The target is a thiosulfate sulfurtransferase from Chloroflexota: MLPRGAAFQLDAPRRRPDAAHRCAYDRPRRGARRDGEATMTTAQSELLTTTDWLADHLDGVGSEFALIDAGEAVAYRRAHIPGAVGLPHPYLKGREQTRLVMTAPEFESLAGRLGISNDTPVVIYDDNASLHAARVWWVFEHFGHRDVRVVDGGLNAWLDEGRPLTSAPARPEAATFEARVDRGAHCTVDELLAIVEAGPDAPDAPQIWDTRSDGEWDGSNDRGNDRAGHVPGAKHLEWLRLMQGPPSRRFRPLDEIRALIEGAGIDPEAATVTY

The starting design is a 94-residue minibinder: MRPRRIRVYDPDEDEEPPSVLIVITVNGGPNYRVFVDPPRGRLIEVPRDDVVEELRRIIREIPRDSNIAILVVAPGGDEEEKRRLARRIRREFE

This is the structural model for those sequences.
């Protein structure tokens, strides 16, 4: 799911994107996933696209849309999907590395160098079950760019299907991007603490969904943090449970995802903060 | 005359881009999948026992002054087979 409420988790690994509950304030337009699944071939505004679609549109990379490889810099240089630009997710923290997300001027400079304007459709993939791609997608949403899709199955599915790769670096023409910050997709530590303090019975109290591993949830894996365990009142469902296993690393069918969410005691139609 | 350069990509090293990339996919089945770029889109399924012979055939068709990189990947997660294959290829080609 998307990296939201991750203020208590200071290192990798990251949560996963799922259209259902990628972010508390990014509760997918409730029909988007339902409609998107049914009409994937016709909707460019859908949150997910397929490796088939990308393969059919490779000639448009760099001219009709931007393709982002959200993997590590060394992995990108080794091999990537033709025309992809590299954007390792740590770059999104900015130069100071003290923030969850870079500043608007930093993002404008970065997007511009990658050839991305406000009118540029963006398609993102990674090699880690869409965890890093979701982080990049969330950052674009945070800065007001919604024409962003994630490749279902990412590089894993692409490789398994035997599709083209290259080592040639992409050379996009610079563009101008104007950031328009949308704070609705970001829950700060202080906001989360206020939600916890208000309690589950407070008016309009959001659900708190802990997407981390079982060990992080129960405190047996602190990942080097000063505190272990989970936020009081949170409900647990590891983001990886929403994904199919190797080799594809695709999302599970929507009905299975919904059943998992509901089985964890999470209402997929209600306001949710994820971490 | 000119020496051909062939290397197995080491994921921990920075390398200049090759002029020809060969990708070998380990998938747990009886065959490896071999992709060559350029030309893009050339995919070959090769029985595991024949992979060295088939790579020799492929490399003979590549211009002799090419900088060839061979990358072994395991999208199914079989890291041990990936490492074994990479070592075998290094012995045969490097």
């Amino acid at each position: 799911m998307l990296p939201r409420g991750a203020a208590f988790q200071l290192d990798a690994p990251r949560r996963r994107p799922d259209a259902a509950h990628r972010c508390a304030y990014d509760r997918p337009r409730r029909g988007a996933r339902r409609d998107g699944e049914a009409t994937m071939t016709t909707a460019q505004s859908e949150l997910l696209t397929t490796t088939d679609w990308l393969a059919d549109h490779l000639d448009g990379v760099g001219s009709e849309f931007a393709l982002i490889d959200a993997g590590e810099a060394v992995a990108y240089r080794r091999a990537h999907i033709p025309g992809a630009v590299g954007l390792p997710h740590p770059y999104l923290k900015g130069r100071e590395q003290t923030r969850l997300v870079m500043t608007a001027p930093e993002f404008e400079s970065l997007a511009g160098r990658l050839g991305i304007s406000n009118d540029t459709p963006v398609v993102i993939y990674d090699d880690n079950a869409s965890l890093h791609a979701a982080r990049v997608w969330w950052v674009f949403e945070h800065f007001g760019h919604r024409d962003v899709r994630v490749v279902d199955g990412g590089l894993n599915a692409w490789l398994d299907e035997g599709r083209p790769l290259t080592s040639a670096p992409a050379r996009p023409e610079a563009a101008t991007f104007e950031a328009r910050v949308d704070r609705g997709a970001h829950c700060t530590v202080d906001e989360l603490l206020a939600i916890v303090e208000a309690g589950p019975d407070a008016p309009d109290a959001p659900q708190i969904w802990d997407t981390r591993s079982d060990g992080e949830w129960d405190g047996s894996n602190d990942r080097g943090n000063d505190r272990a365990g989970h936020v009081p009142g949170a409900k647990h469902l590891e983001w990886l449970r929403l994904m199919q296993g190797p080799p594809s690393r695709r999302f599970r069918p929507l009905d299975e995802i919904r059943a998992l969410i509901e089985g964890a005691g999470i209402d997929p139609e209600a306001a949710t903060v994820t971490y | 005359m000119r020496p051909r350069r062939i290397r197995v990509y080491d994921p921990d090293e920075d390398e200049e881009p090759p002029s020809v990339l060969i990708v070998i996919t380990v998938n747990g089945g009886p065959n490896y999948r071999v992709f060559v770029d350029p030309p893009r889109g050339r995919l070959i399924e090769v029985p595991r026992d024949d992979v060295v012979e088939e790579l020799r055939r492929i490399i003979r068709e590549i211009p002799r002054d090419s900088n060839i990189a061979i990358l072994v990947v395991a999208p199914g997660g079989d890291e041990e087979e990936k490492r074994r294959l990479a070592r075998r290829i290094r012995r045969e080609f490097e």

The binder's strands lie against the target's L159 to T166, where a helix runs into a loop, while binder loops reach the target's R77, R78 and S167. All structures and binding effects here are computed predictions, not experimental measurements.

Q: The first trial changes F to M at position 35, a strand site resting on the target's P164. What does trading a ring for a flexible chain do?

A: Predicted binding is much stronger, and the change is kept. M35 lies against the target's L165, while the binder's L21 gains contact with target A79 and its R40 forms a salt bridge with target D59. Methionine may let the sheet settle more snugly.

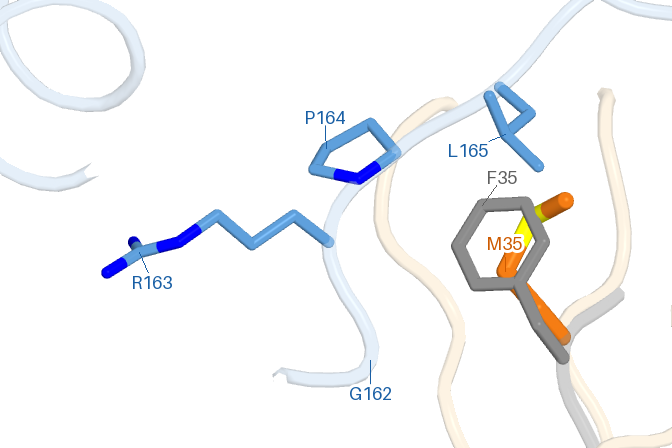
F to M at position 35 near target P164 and L165, with the old side chain gray, the new one orange and target residues blue. These views use one predicted model apiece and draw its polar contacts as dashes; the text counts only contacts that most of the models share.

Q: Next come loop changes: D to R at position 10, R to K at 40 and G to P at 41. D10 makes a backbone hydrogen bond with target R78, R40 meets target D59, P82 and P164, and G41 grazes P164. What follows?

A: The set is predicted to weaken binding greatly and is dropped. P41 now presses on P164, but R10 only brushes R78 and K40 has no lasting contact. Losing arginine's reach at 40 may matter, though no change is isolated.

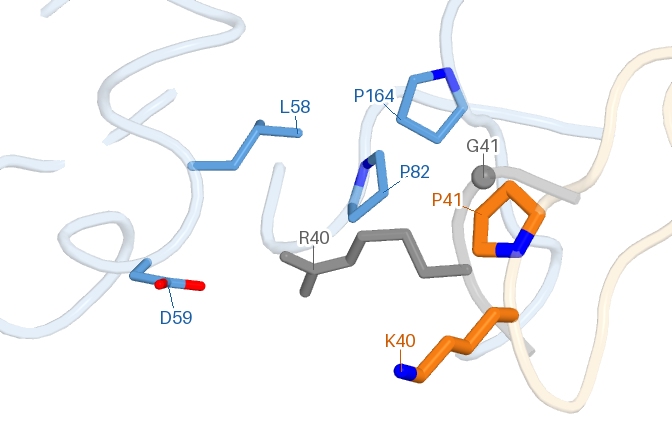
R to K at position 40 and G to P at 41, with target D59, P82 and P164.

Q: The binder's strand residue R33 hydrogen-bonds to the backbone of target D160. What about R to K at position 33?

A: Predicted binding is about the same, so the best design so far stands. Lysine keeps the bond, suggesting that either donor serves. Binder T25 and N27 gain hydrogen bonds to target L159 and D160, without evident benefit.

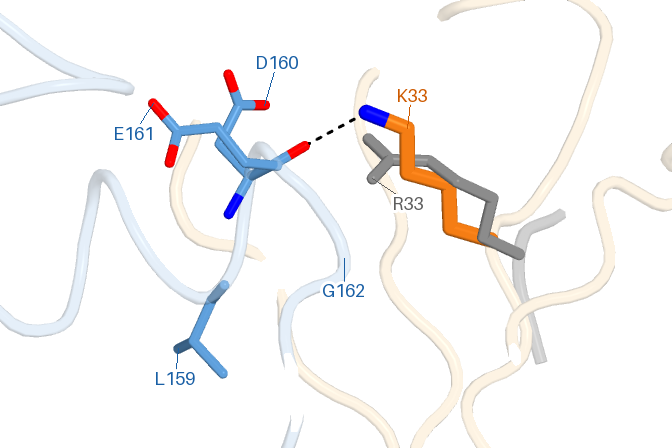
R to K at position 33, with target L159 to G162.

Q: Consider P to L at position 11, D to S at 37 and L to P at 43. Loop residue P11 has a backbone hydrogen bond with target R78. On the strands, D37 touches target L165 and bonds to T166, and L43 covers target G162. How does this fare?

A: It underperforms badly in silico and is discarded. S37 bonds to L165's backbone, but L11 lets go and P43 scarcely reaches G162. Proline may distort the strand, though any of the changes could contribute.

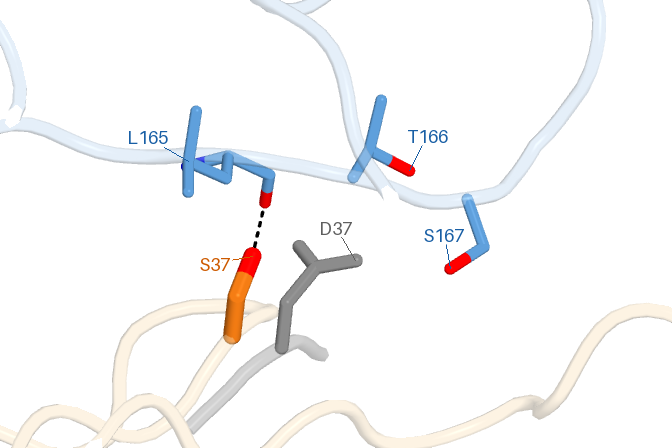
D to S at position 37, with target L165, T166 and S167.

Q: Now take E to F at position 15, N to S at 27 and L to F at 43. The first two are loop sites without stable target contact, while L43 meets target G162. What happens?

A: Predicted binding is far weaker, and none is kept. F15 and S27 stay unengaged, and F43 adds target R163, but contacts with target D59, R78 and A79 are lost elsewhere. The added bulk perhaps shifts the binder.

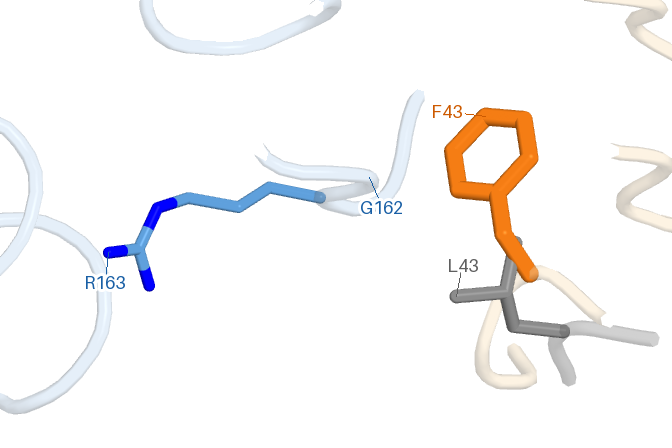
L to F at position 43, with target G162 and R163.

Q: The binder's strand residue V73 sits against target L159. How does V to M at position 73 compare?

A: It is predicted to impair binding, so valine stays. M73 still touches L159, leaving the loss unexplained by contacts. A compact, branched side chain may suit this strand better.

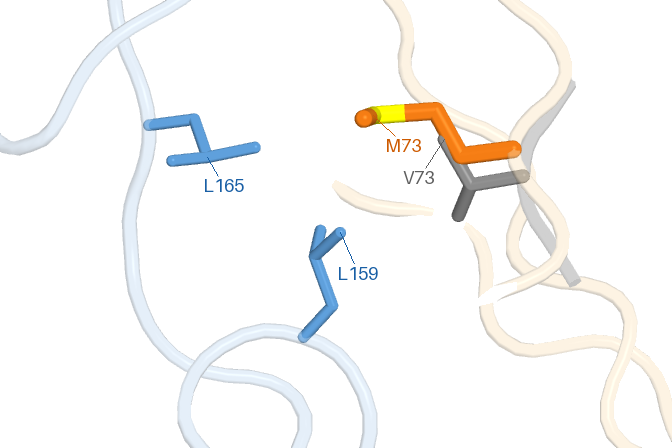
V to M at position 73, with target L159 and L165.

Q: What of G to N at position 41, the loop site that grazes target P164?

A: Predicted binding is much weaker, and glycine remains. N41 also just grazes P164, while binder L21 loses target A79. The loop may need a backbone shape that glycine adopts most easily.

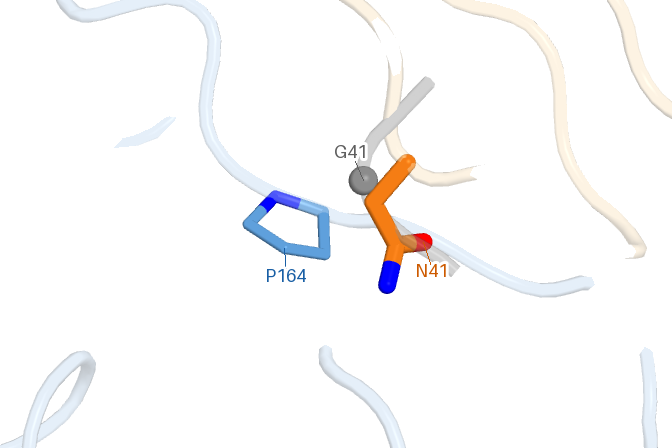
G to N at position 41, with target P164.

Q: The binder's loop residue P17 has no lasting target contact. Does P to Q at position 17 matter?

A: Predicted binding hardly moves, and the change is not adopted. Q17 hydrogen-bonds to target S167, including its backbone, but such bonds may merely replace those with water.

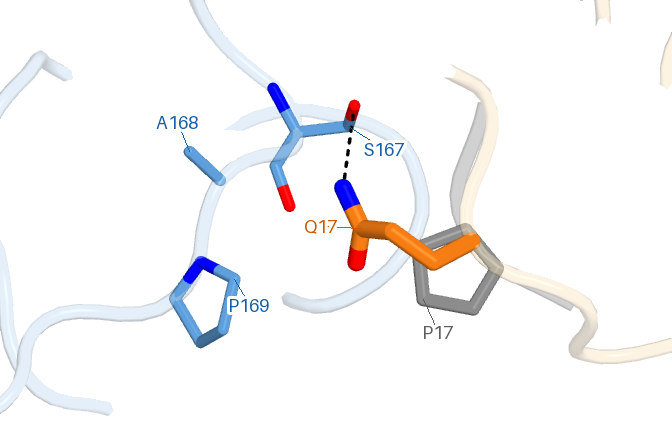
P to Q at position 17, with target S167, A168 and P169.

Q: And E to Y at position 15, another unengaged site in that loop?

A: The design performs about equally in silico, leaving the best design so far in place. Tyrosine finds no steady partner either, which probably explains the tie.

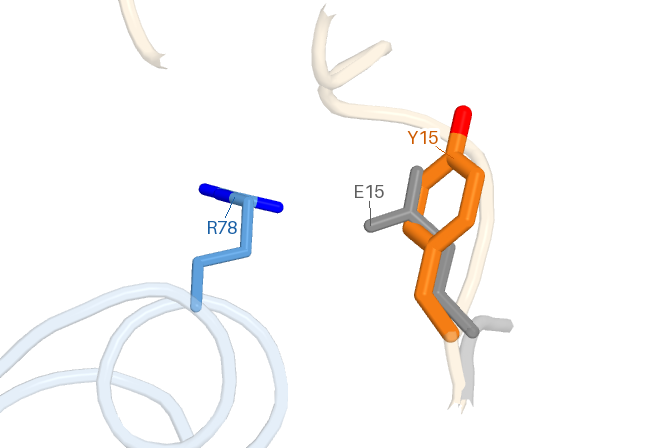
E to Y at position 15, with target R78.

Q: The binder's loop residue Y9 lies against target R78. What comes of Y to N at position 9?

A: This is predicted to impair binding severely, so tyrosine stays. N9 hardly reaches R78. Binder P11 gains target V74, but the backbone bonds to R78 vanish, as does binder D14's salt bridge with target R77. The ring likely holds this loop in position.

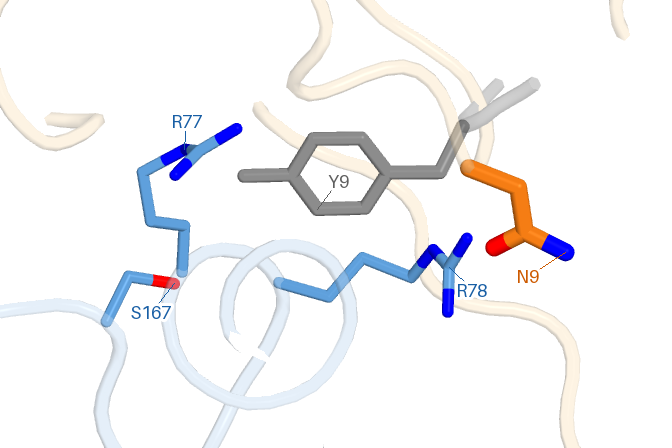
Y to N at position 9, with target R77, R78 and S167.

Q: Suppose E to Y at position 15, P to Q at 17 and R to K at 33 come together. Of the old residues, only R33 holds the target, at D160's backbone. What is the result?

A: The combination outperforms in silico and becomes the best design so far. Q17 rests on target S167, K33 keeps its bond and adds target E161, and Y15 stays free. Binder T25 bonds to target L159's backbone, while binder D10 loses its bond to R78. Effects too small to show singly may add up.

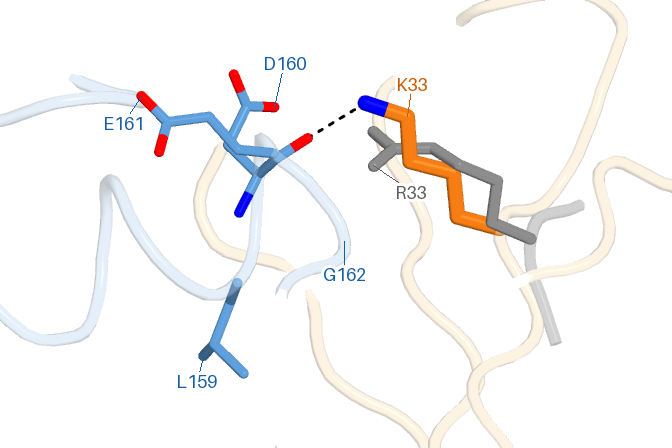
R to K at position 33, with target D160 and E161.

Q: The binder's loop residue N27 now brushes target D160. What does N to H at position 27 bring?

A: Predicted binding is weaker, and asparagine is retained. H27 touches and hydrogen-bonds to D160, but binder T25 loses its bond to target L159, and binder M35 loses a contact with target P164. The local gain seems to cost more elsewhere.

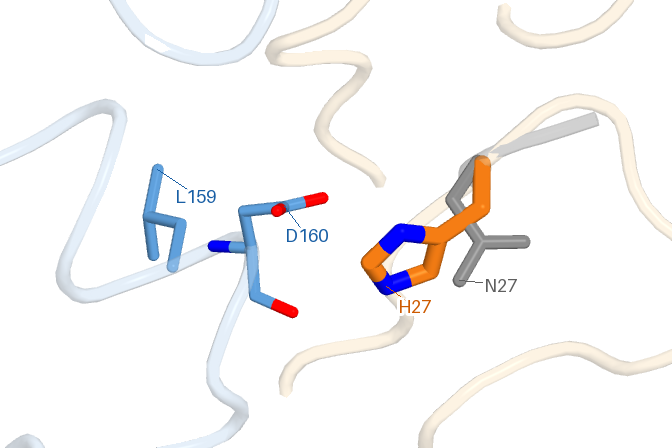
N to H at position 27, with target L159 and D160.

Q: Take D to G at position 14, D to S at 37 and A to L at 74. Loop residue D14 pairs with target R77, strand residue D37 holds target L165 and T166, and loop residue A74 has no steady partner. Where does that lead?

A: The design underperforms heavily in silico and is set aside. Its placement on the target is too uncertain to describe new contacts. Removing both aspartates' interactions is a plausible cause, but the larger leucine could also contribute.

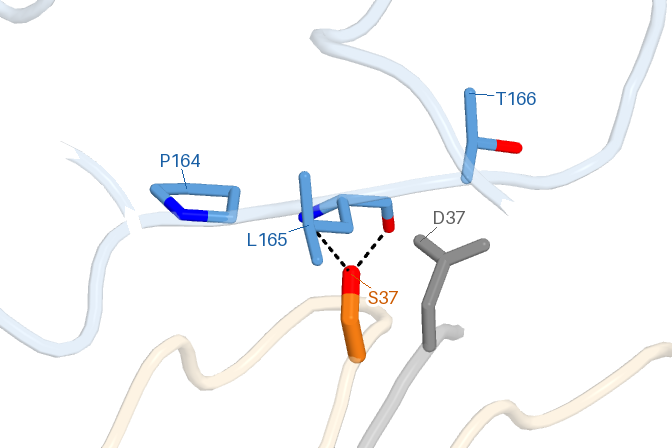
D to S at position 37, with target P164, L165 and T166.

Q: Back at the loop site skimming target D160, how does N to Y at position 27 do?

A: It is predicted to weaken binding and is not kept. Y27 only skims D160, and binder T25 again loses its bond to target L159. As with histidine, a ring here may unsettle the adjoining strand.

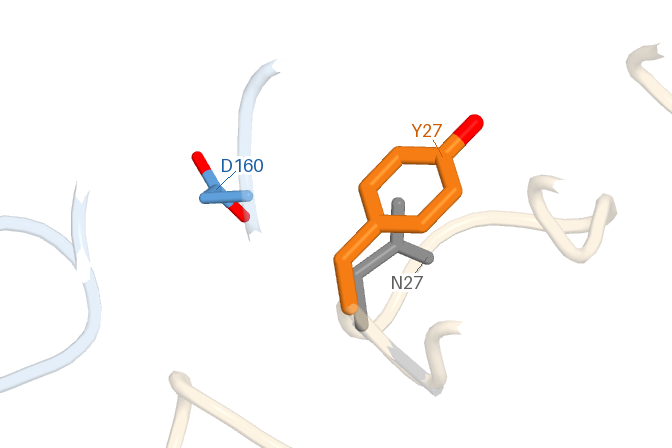
N to Y at position 27, with target D160.

Q: What about D to Q at position 14, N to S at 27 and V to W at 73? The old residues respectively pair with target R77, brush D160 and rest on L159.

A: Predicted binding is far weaker, and the set is dropped. S27 bonds to D160 and W73 adds target L155, but Q14 disengages, binder T25 and P75 lose L159, and binder M35 loses target P164. Lost charge and crowding may both contribute.

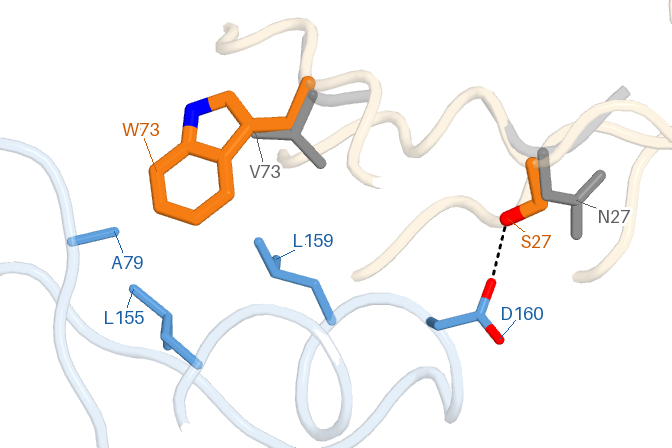
V to W at position 73 and N to S at 27, with target L155, L159 and D160.

The overall best design carries Y15, Q17, K33 and M35. Its interface is confidently modelled, and its predicted binding is much stronger than the starting design's: MRPRRIRVYDPDEDYEQPSVLIVITVNGGPNYKVMVDPPRGRLIEVPRDDVVEELRRIIREIPRDSNIAILVVAPGGDEEEKRRLARRIRREFE

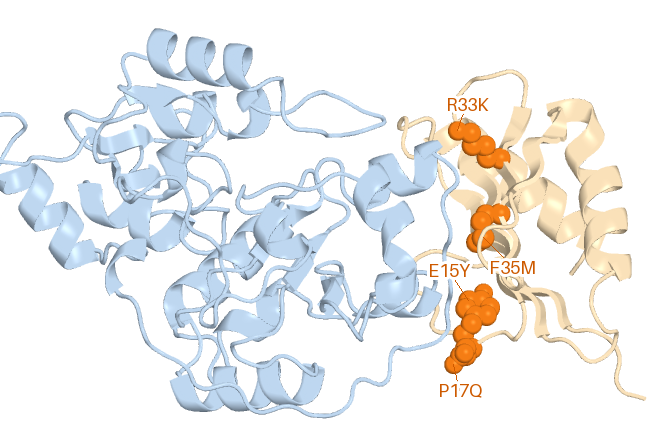
The final complex, with the target pale blue, the binder pale orange and side chains that differ from the start as orange spheres.

Against this target, the predictions favor a nonpolar binder face over the target's L159 and G162 to T166: flexible methionine at 35, compact valine at 73, and L21, V23, L43 and P75 around them. At the edges, they favor tyrosine at 9 against target R78 and glycine at 41. Binder D14, D37 and R40 appear worth keeping for target R77, T166 and D59, though each is changed only alongside others. Position 33 suits a long, positive hydrogen-bond donor, and K33, Y15 and Q17 show a predicted benefit together but not singly. The predictions discourage rings at 27, larger side chains at 73, and new contacts bought at the expense of existing ones.